Researcher: The target is the bacterial regulatory protein RecX: MLLTVFNLNLPYFVTFLYFRFLPLYALPMRSSPRKLSSETDLYTAAINGLARRAYSVYEMRTYLERRAGDKTAVGRILDRLKQQKLLDDARYARQFVRLRAEIRKQGSFRIARDLRARGVPDRHIEAALAERAAESDESEIVRARLVRRLKSLRGPLDERSTASLYRSLLRAGFSADTIRRELRALPKISVDEFPDTPSEDT

The starting minibinder is: SDADDLLGLLMLHEIAQEAARNAADEAANPELAERRRRERRERGDADDLGPAELAEKLRGRIQEILAEASPEVRREYRELARQ

Predicted complex (target, then binder):
Amino acid sequence: MLLTVFNLNLPYFVTFLYFRFLPLYALPMRSSPRKLSSETDLYTAAINGLARRAYSVYEMRTYLERRAGDKTAVGRILDRLKQQKLLDDARYARQFVRLRAEIRKQGSFRIARDLRARGVPDRHIEAALAERAAESDESEIVRARLVRRLKSLRGPLDERSTASLYRSLLRAGFSADTIRRELRALPKISVDEFPDTPSEDT
Amino acid sequence: SDADDLLGLLMLHEIAQEAARNAADEAANPELAERRRRERRERGDADDLGPAELAEKLRGRIQEILAEASPEVRREYRELARQ
């Protein structure tokens, strides 16, 4: 058997390892997940996991605890991965912030909430958001979202549309102060330029 | 999800870049390379990939993921990886 070949196709490799290391007749009929008794095997599972997706320290701990026969090995493996710079919550937070702010156009409150749900400590969340704020202005993201929404409207911006935009931007994670400032900065020309609307009939 | 795929790609990218920098540093300083190999052995990490091998493996994995990713994820990765 050639189980020792490192293969970047991690889902196949992990599945293959489980079936090839454990004799079928030795498998407990009532225990579906196999516990990894060897610290070397548990470390290999961690490496395979990291090559598949990003993990916070908390997420990797949870992953390893579900697979470990000896939970004290989990702590040693996490320390090893941190020493190797393969786990790093500060790096995780920085890249999470970059992705969510730049690509998903989310505000800092939502980004912080989601990082906390990933188990990232507050000190790393706060540092990543502070670094982002020093490099870019959330007002620009809010303004761009307002401009795009205004282009999709068929009529002037009324109170109902304004309230809807406000709530949408709050859900996206922007501060109320930033949203109000950008809303106040919008031109009011469309209302003033068409004053002959007898909209009182509606 | 595409957002989780992109985060994974970004993390792999950053780890690969750090590994490549470490490989360049070790190529320029053989005493540093020997010290880091010794430190890995002392931690019980003798089976760990060296930085050059790690960078190569991670770059290959990134390409495998990109080959199966949506066109949107590939485009977004290119935008973020340039920075």

Modeller: Structures and outcomes here are computed rather than measured, with each effect judged by how a predicted interface scores.

Researcher: The first step is L80Y, in binder helix 4. Leu80 rests against the target's Arg98, Glu102 and Ile103, with a backbone hydrogen bond to Arg98. What happens?

Modeller: The modelled interaction gets much weaker, so the starting design remains the baseline. The variant cannot be placed reliably on the target. Possibly tyrosine's polar hydroxyl is hard to accommodate where leucine sits.

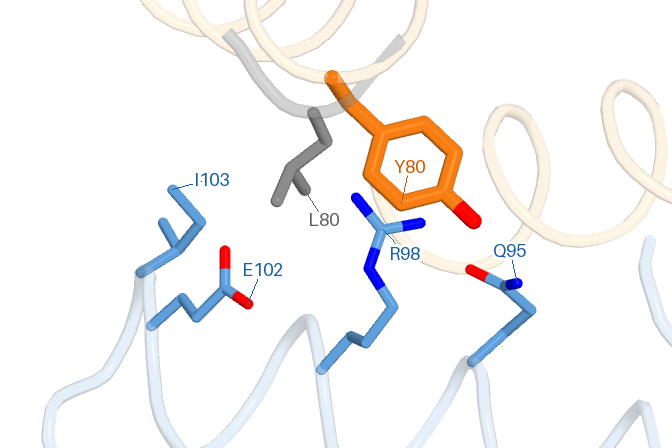
L80Y is overlaid on the earlier pose, old side chain gray and new orange, with target Arg98, Glu102 and Ile103 in blue. Here and below, any dashes link polar atoms that lie close in one sampled model; some don't hold up in repeat predictions, and the text doesn't count them.

Researcher: And D48A? Asp48, in a binder loop, forms a salt bridge with target Arg80 and a hydrogen bond with target Gln84.

Modeller: The score is essentially unchanged, and Asp48 stays. The binder shifts, bringing Ala48 against target Phe13 and pairing its Glu18 with target Lys85. These contacts may offset the lost polar ones.

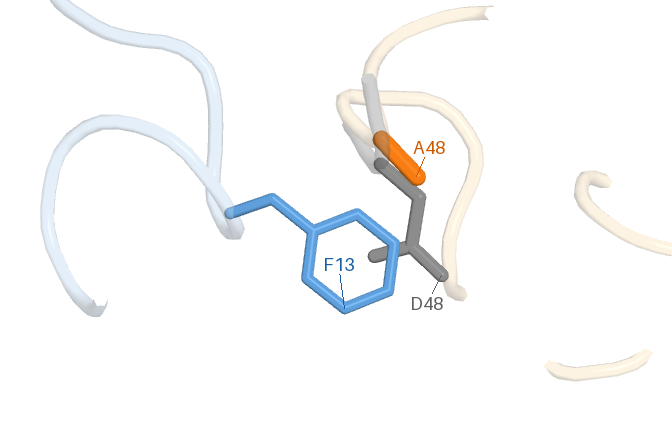
D48A is shown near target Phe13, with the old binder overlaid on the new pose.

Researcher: What about D4E, in helix 1, where Asp4 pairs with target Arg118?

Modeller: It is predicted to bind more tightly and becomes the baseline. Glu4 keeps that salt bridge, and its extra methylene may make the reach easier. Elsewhere, binder Glu18 pairs with target Lys85, although binder Arg61 approaches the like charge of target Arg20.

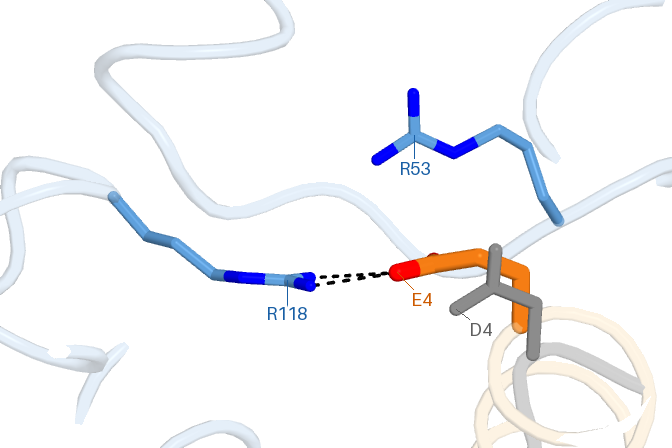
D4E is shown with target Arg53 and Arg118.

Researcher: Take N22E+L80Y. Asn22, in helix 1, has no steady partner, while Leu80 lies against target Glu102 and Ile103 and hydrogen-bonds to Arg98.

Modeller: The pair is far inferior by the score and is dropped. No dependable pose emerges. L80Y alone behaves similarly, so it is the likely cause, and this step says little about N22E.

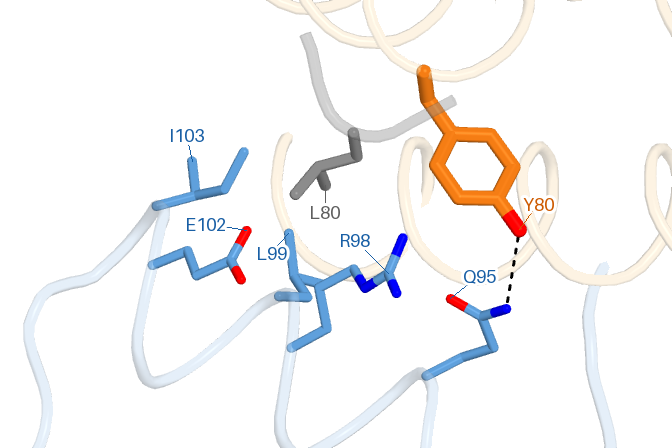
L80Y is shown among target Arg98, Leu99, Glu102 and Ile103.

Researcher: E4Q swaps the acid paired with target Arg118 for an amide. How does that compare?

Modeller: Predicted binding is weaker, so Glu4 stays. Gln4 only grazes target Arg53 and Arg118. The binder moves, and its Leu10, Ile15 and Arg61 lose their respective contacts with target Leu99, Leu86 and Ala51. Since glutamine is about the size of glutamate, the charge probably matters.

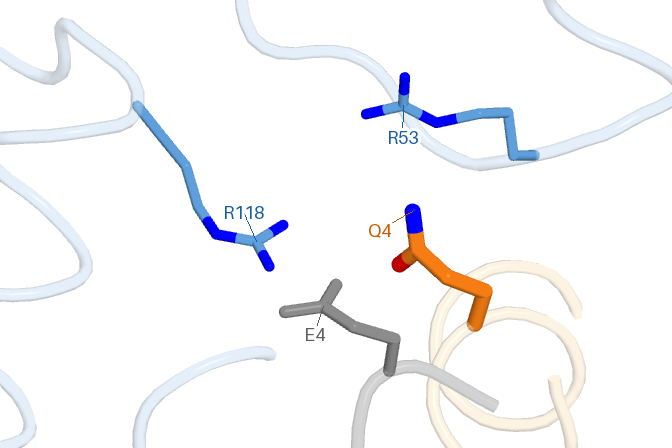
E4Q appears beside target Arg53 and Arg118.

Researcher: How about D48M? In the baseline, the loop's Asp48 only brushes target Gln84.

Modeller: The modelled interaction gets stronger, and the edit is carried forward. Met48 settles against target Phe19 and Gln84. Binder Asp45 gains packing and a hydrogen bond with that glutamine, and binder Arg61 is no longer close to target Arg20. A flexible, nonpolar chain may fill this space better than a short one.

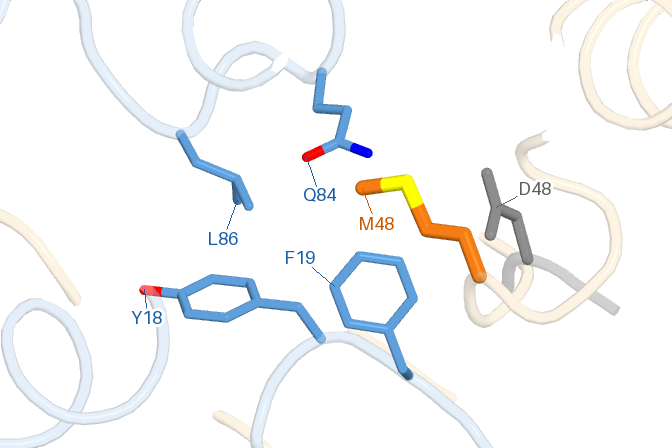
D48M is shown with target Tyr18, Phe19, Gln84 and Leu86.

Researcher: And M48F, replacing that methionine against target Phe19 and Gln84?

Modeller: By the score it is far inferior, so Met48 remains. Phe48 lies against target Tyr43 and Arg80 instead, in a shifted pose. Helix 1 gains some packing, but binder Glu14 loses its salt bridge to target Arg94, and binder Asp45 lets go of target Gln84. The rigid ring perhaps cannot fit where methionine bends.

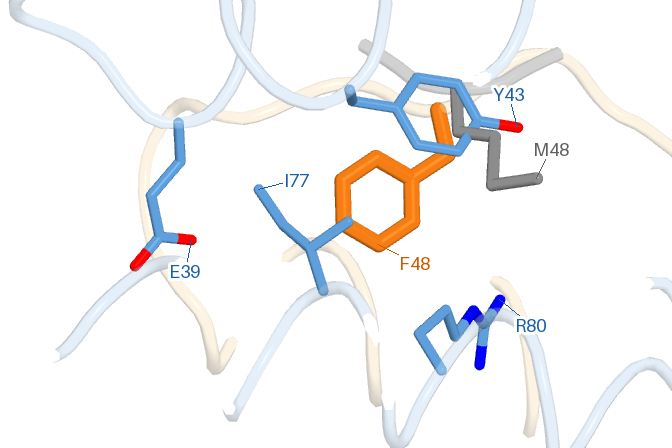
M48F is shown near target Tyr43 and Arg80, with the old binder overlaid on the new pose.

Researcher: In helix 1, Ile15 leans on target Arg91. What does I15W do?

Modeller: It is predicted to bind more weakly and is set aside. Trp15 meets target Leu86 and the pose moves. Binder Glu18 gains a salt bridge to target Arg91, but binder Leu10, Met11 and Asp45 lose packing on target Leu99, Ala54 and Gln84, respectively. The bulky indole may push the helix out of place.

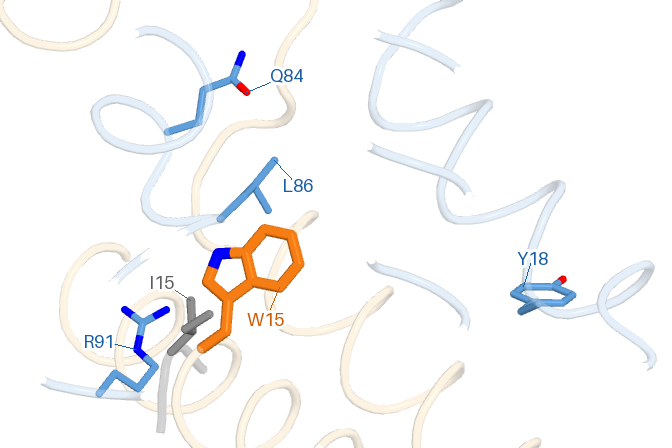
I15W appears with target Tyr18, Gln84, Leu86 and Arg91.

Researcher: Arg43, in binder helix 2, lies against target Gln83. What comes of R43Q?

Modeller: The modelled interaction weakens greatly, and Arg43 stays. Gln43 finds no steady partner. As the binder shifts, its Glu18 touches target Lys85 and its Asp45 loses packing against target Gln84. Glutamine may be too short to maintain arginine's contact.

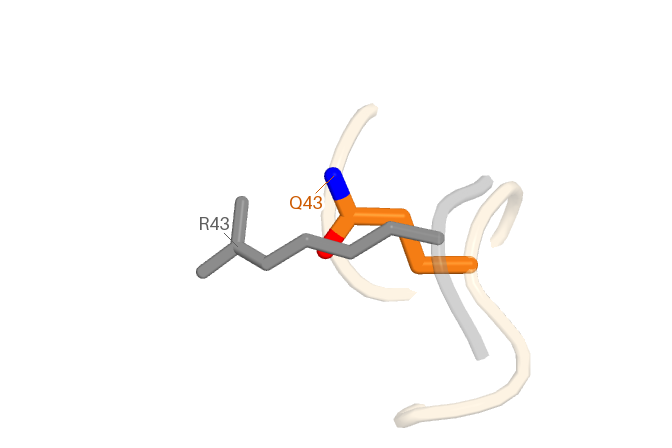
R43Q is shown with the old binder overlaid on the new pose and no target residue near enough to draw.

Researcher: And R43L, at the same contact with target Gln83?

Modeller: Predicted binding is again much weaker, leaving the baseline as it is. Leu43 hardly reaches Gln83, the pose shifts, and binder Asp45 loses the same packing. Both a polar and a nonpolar replacement fall short, suggesting that arginine's length or charge matters.

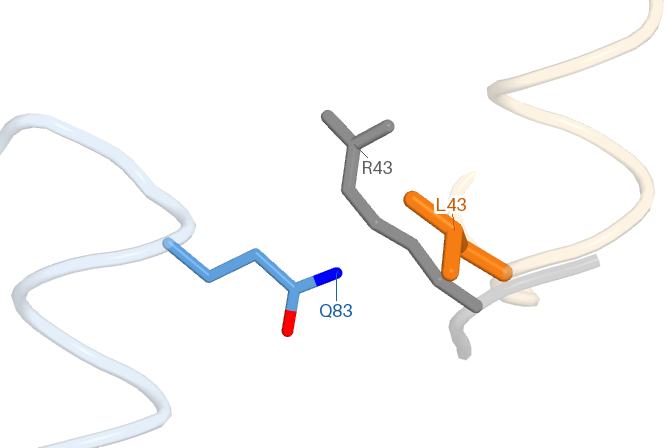
R43L is shown beside target Gln83.

Researcher: Consider E14Y+Q83W. Glu14, in helix 1, touches target Arg91, pairs with Arg94 and hydrogen-bonds to Gln95. The binder's own Gln83, at its C-terminus, just grazes target Arg98.

Modeller: Together they are far inferior by the score, and neither is kept. There is no trustworthy pose to inspect. Losing an acid beside the target's arginines or adding two bulky rings could be responsible, but the effects cannot be separated.

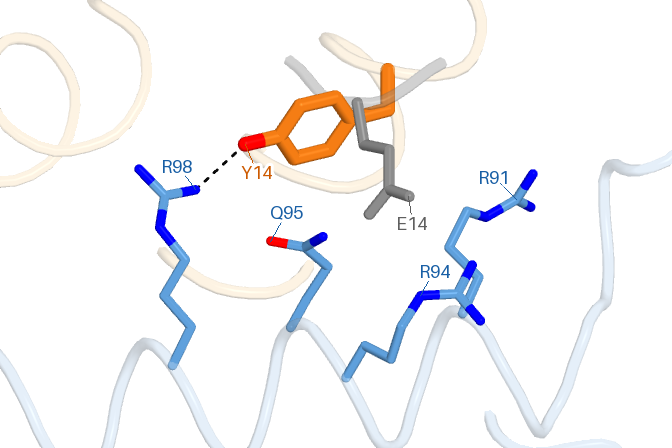
E14Y is shown with target Arg91, Arg94, Gln95 and Arg98.

Researcher: What of K57R, in helix 3, where Lys57 makes only glancing contact with target Leu17?

Modeller: Predicted binding is about level, so Lys57 stays. Arg57 hydrogen-bonds to the backbone of target Phe16, but that bond may do little more than replace one with water.

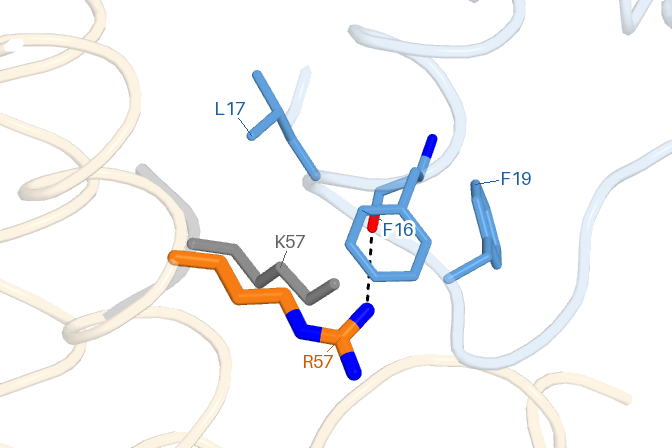
K57R appears near target Phe16, Leu17 and Phe19.

Researcher: The binder's loop residue Leu49 nestles against target Tyr18, Phe19 and Arg20. How does L49Y fare?

Modeller: The modelled interaction gets far weaker, and the edit is discarded. The binder's placement is too uncertain for contacts to explain why. One possibility is that the hydroxyl is poorly tolerated at this packed site.

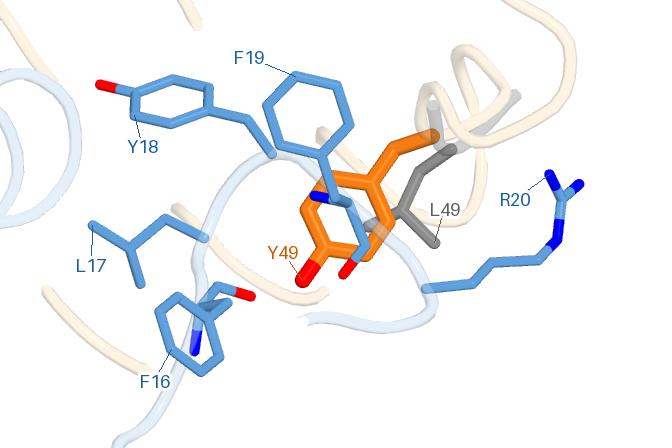
L49Y is overlaid on the earlier pose beside target Tyr18, Phe19 and Arg20.

Researcher: And D45S? Asp45, in the same loop, touches target Gln84 and hydrogen-bonds to it.

Modeller: That is inferior by the score, so Asp45 remains. Ser45 holds no steady contact, probably because it lacks the reach and the carboxylate that engage the glutamine's amide.

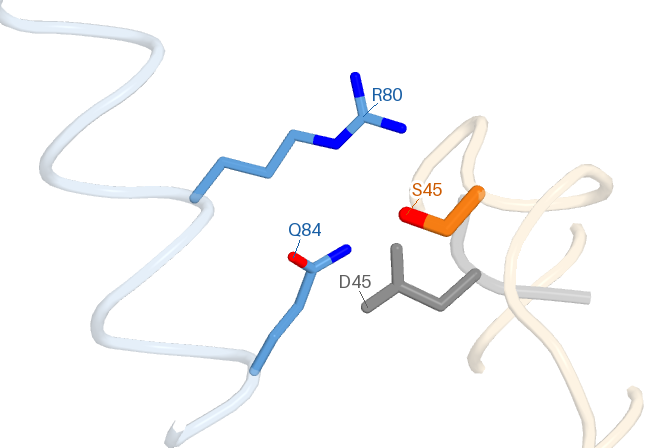
D45S is shown with target Arg80 and Gln84.

Researcher: The next step is A3D+L49F. Ala3, in helix 1, skims target Leu99 and Arg104, while Leu49 sits against target Tyr18, Phe19 and Arg20.

Modeller: This variant is predicted to bind more tightly, and both edits enter the baseline. In a shifted pose, Asp3 touches target Leu99 and forms salt bridges with target Arg100 and Arg104, while Phe49 meets target Phe13. Charge pairing and aromatic packing could each help, but neither edit is assessed alone.

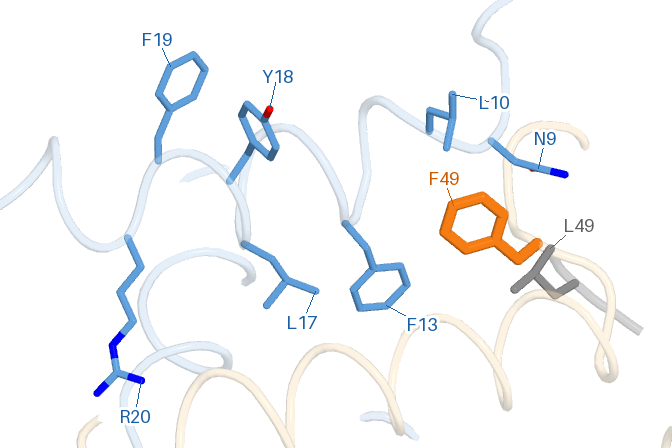
L49F is shown among target Phe13, Leu17, Tyr18, Phe19 and Arg20.

Researcher: What about L80F? Leu80 has its backbone hydrogen bond to target Arg98 and rests against Arg98, Glu102 and Ile103.

Modeller: The score hardly moves, and Leu80 is retained. Phe80 touches only target Arg98, and the pose shifts. Target Arg104 trades binder Glu76 for Glu72, while binder Asp3 and Leu10 lose target Arg100 and Leu99, respectively. A ring seems tolerable, which points to the hydroxyl as the trouble in L80Y, though the baselines differ.

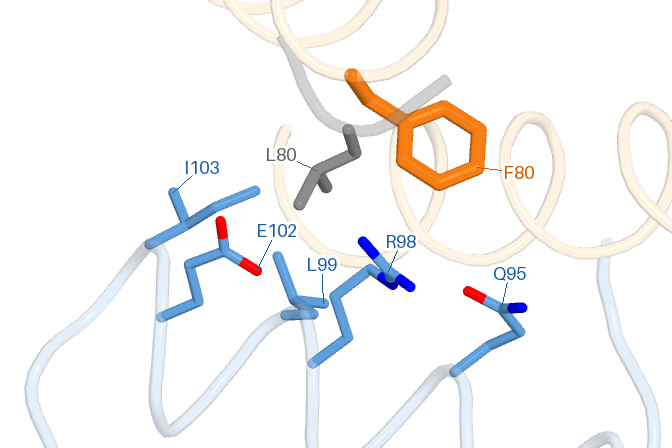
L80F appears with target Arg98, Leu99, Glu102 and Ile103.

Researcher: And N22E by itself? Asn22 still has no steady contact with the target.

Modeller: The modelled interaction gets stronger, and the edit is kept. Glu22 forms a salt bridge with target Lys85, and binder Glu18 gains one with target Arg91. The added acid likely complements this basic surface, a benefit that L80Y may mask in the earlier pairing.

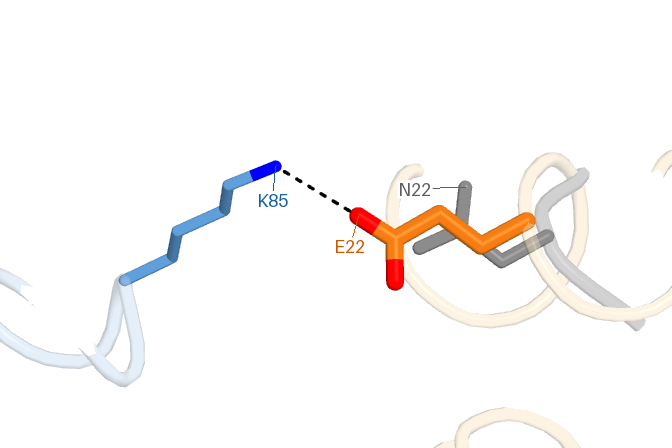
N22E is shown beside target Lys85.

Researcher: Which design is best overall?

Modeller: The one carrying A3D+D4E+N22E+D48M+L49F is far superior to the start by the score, and its interface is confidently predicted. Its sequence is: SDDEDLLGLLMLHEIAQEAAREAADEAANPELAERRRRERRERGDADMFGPAELAEKLRGRIQEILAEASPEVRREYRELARQ

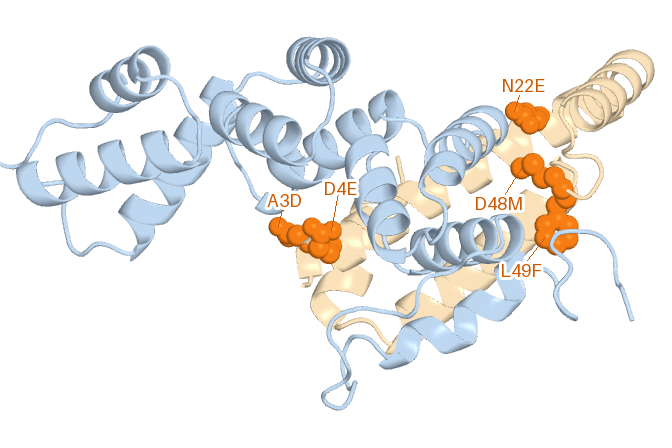
The whole complex shows the target in pale blue and the binder in pale orange, with side chains that differ from the start as orange spheres.

Researcher: So what does this target want from a binder?

Modeller: The predictions favor acids along helix 1 facing the target's basic residues: Asp3 with Arg100 and Arg104, Glu4 with Arg53 and Arg118, Glu18 with Arg91, and Glu22 with Lys85. Between them, the binder's nonpolar Leu6, Leu7, Leu10 and Met11 cover the target surface around Ala54, Tyr92, Phe96 and Leu99, while its Glu14 and Ile15 rest on target Arg91.

Further along the binder, they favor the long Arg43 against target Gln83, the acidic Asp45 at target Arg80 and Gln84, and the flexible Met48 beside that glutamine. Binder Phe49 meets target Phe13, though its benefit is seen only together with Asp3. In helix 4, Glu76 pairs with target Arg104 and Leu80 supplies nonpolar packing near target Ile103.

They disfavor neutralizing binder position 4, shortening 43 or 45, and placing tryptophan at 15, phenylalanine at 48 or tyrosine at 49 or 80, as well as the combination E14Y+Q83W.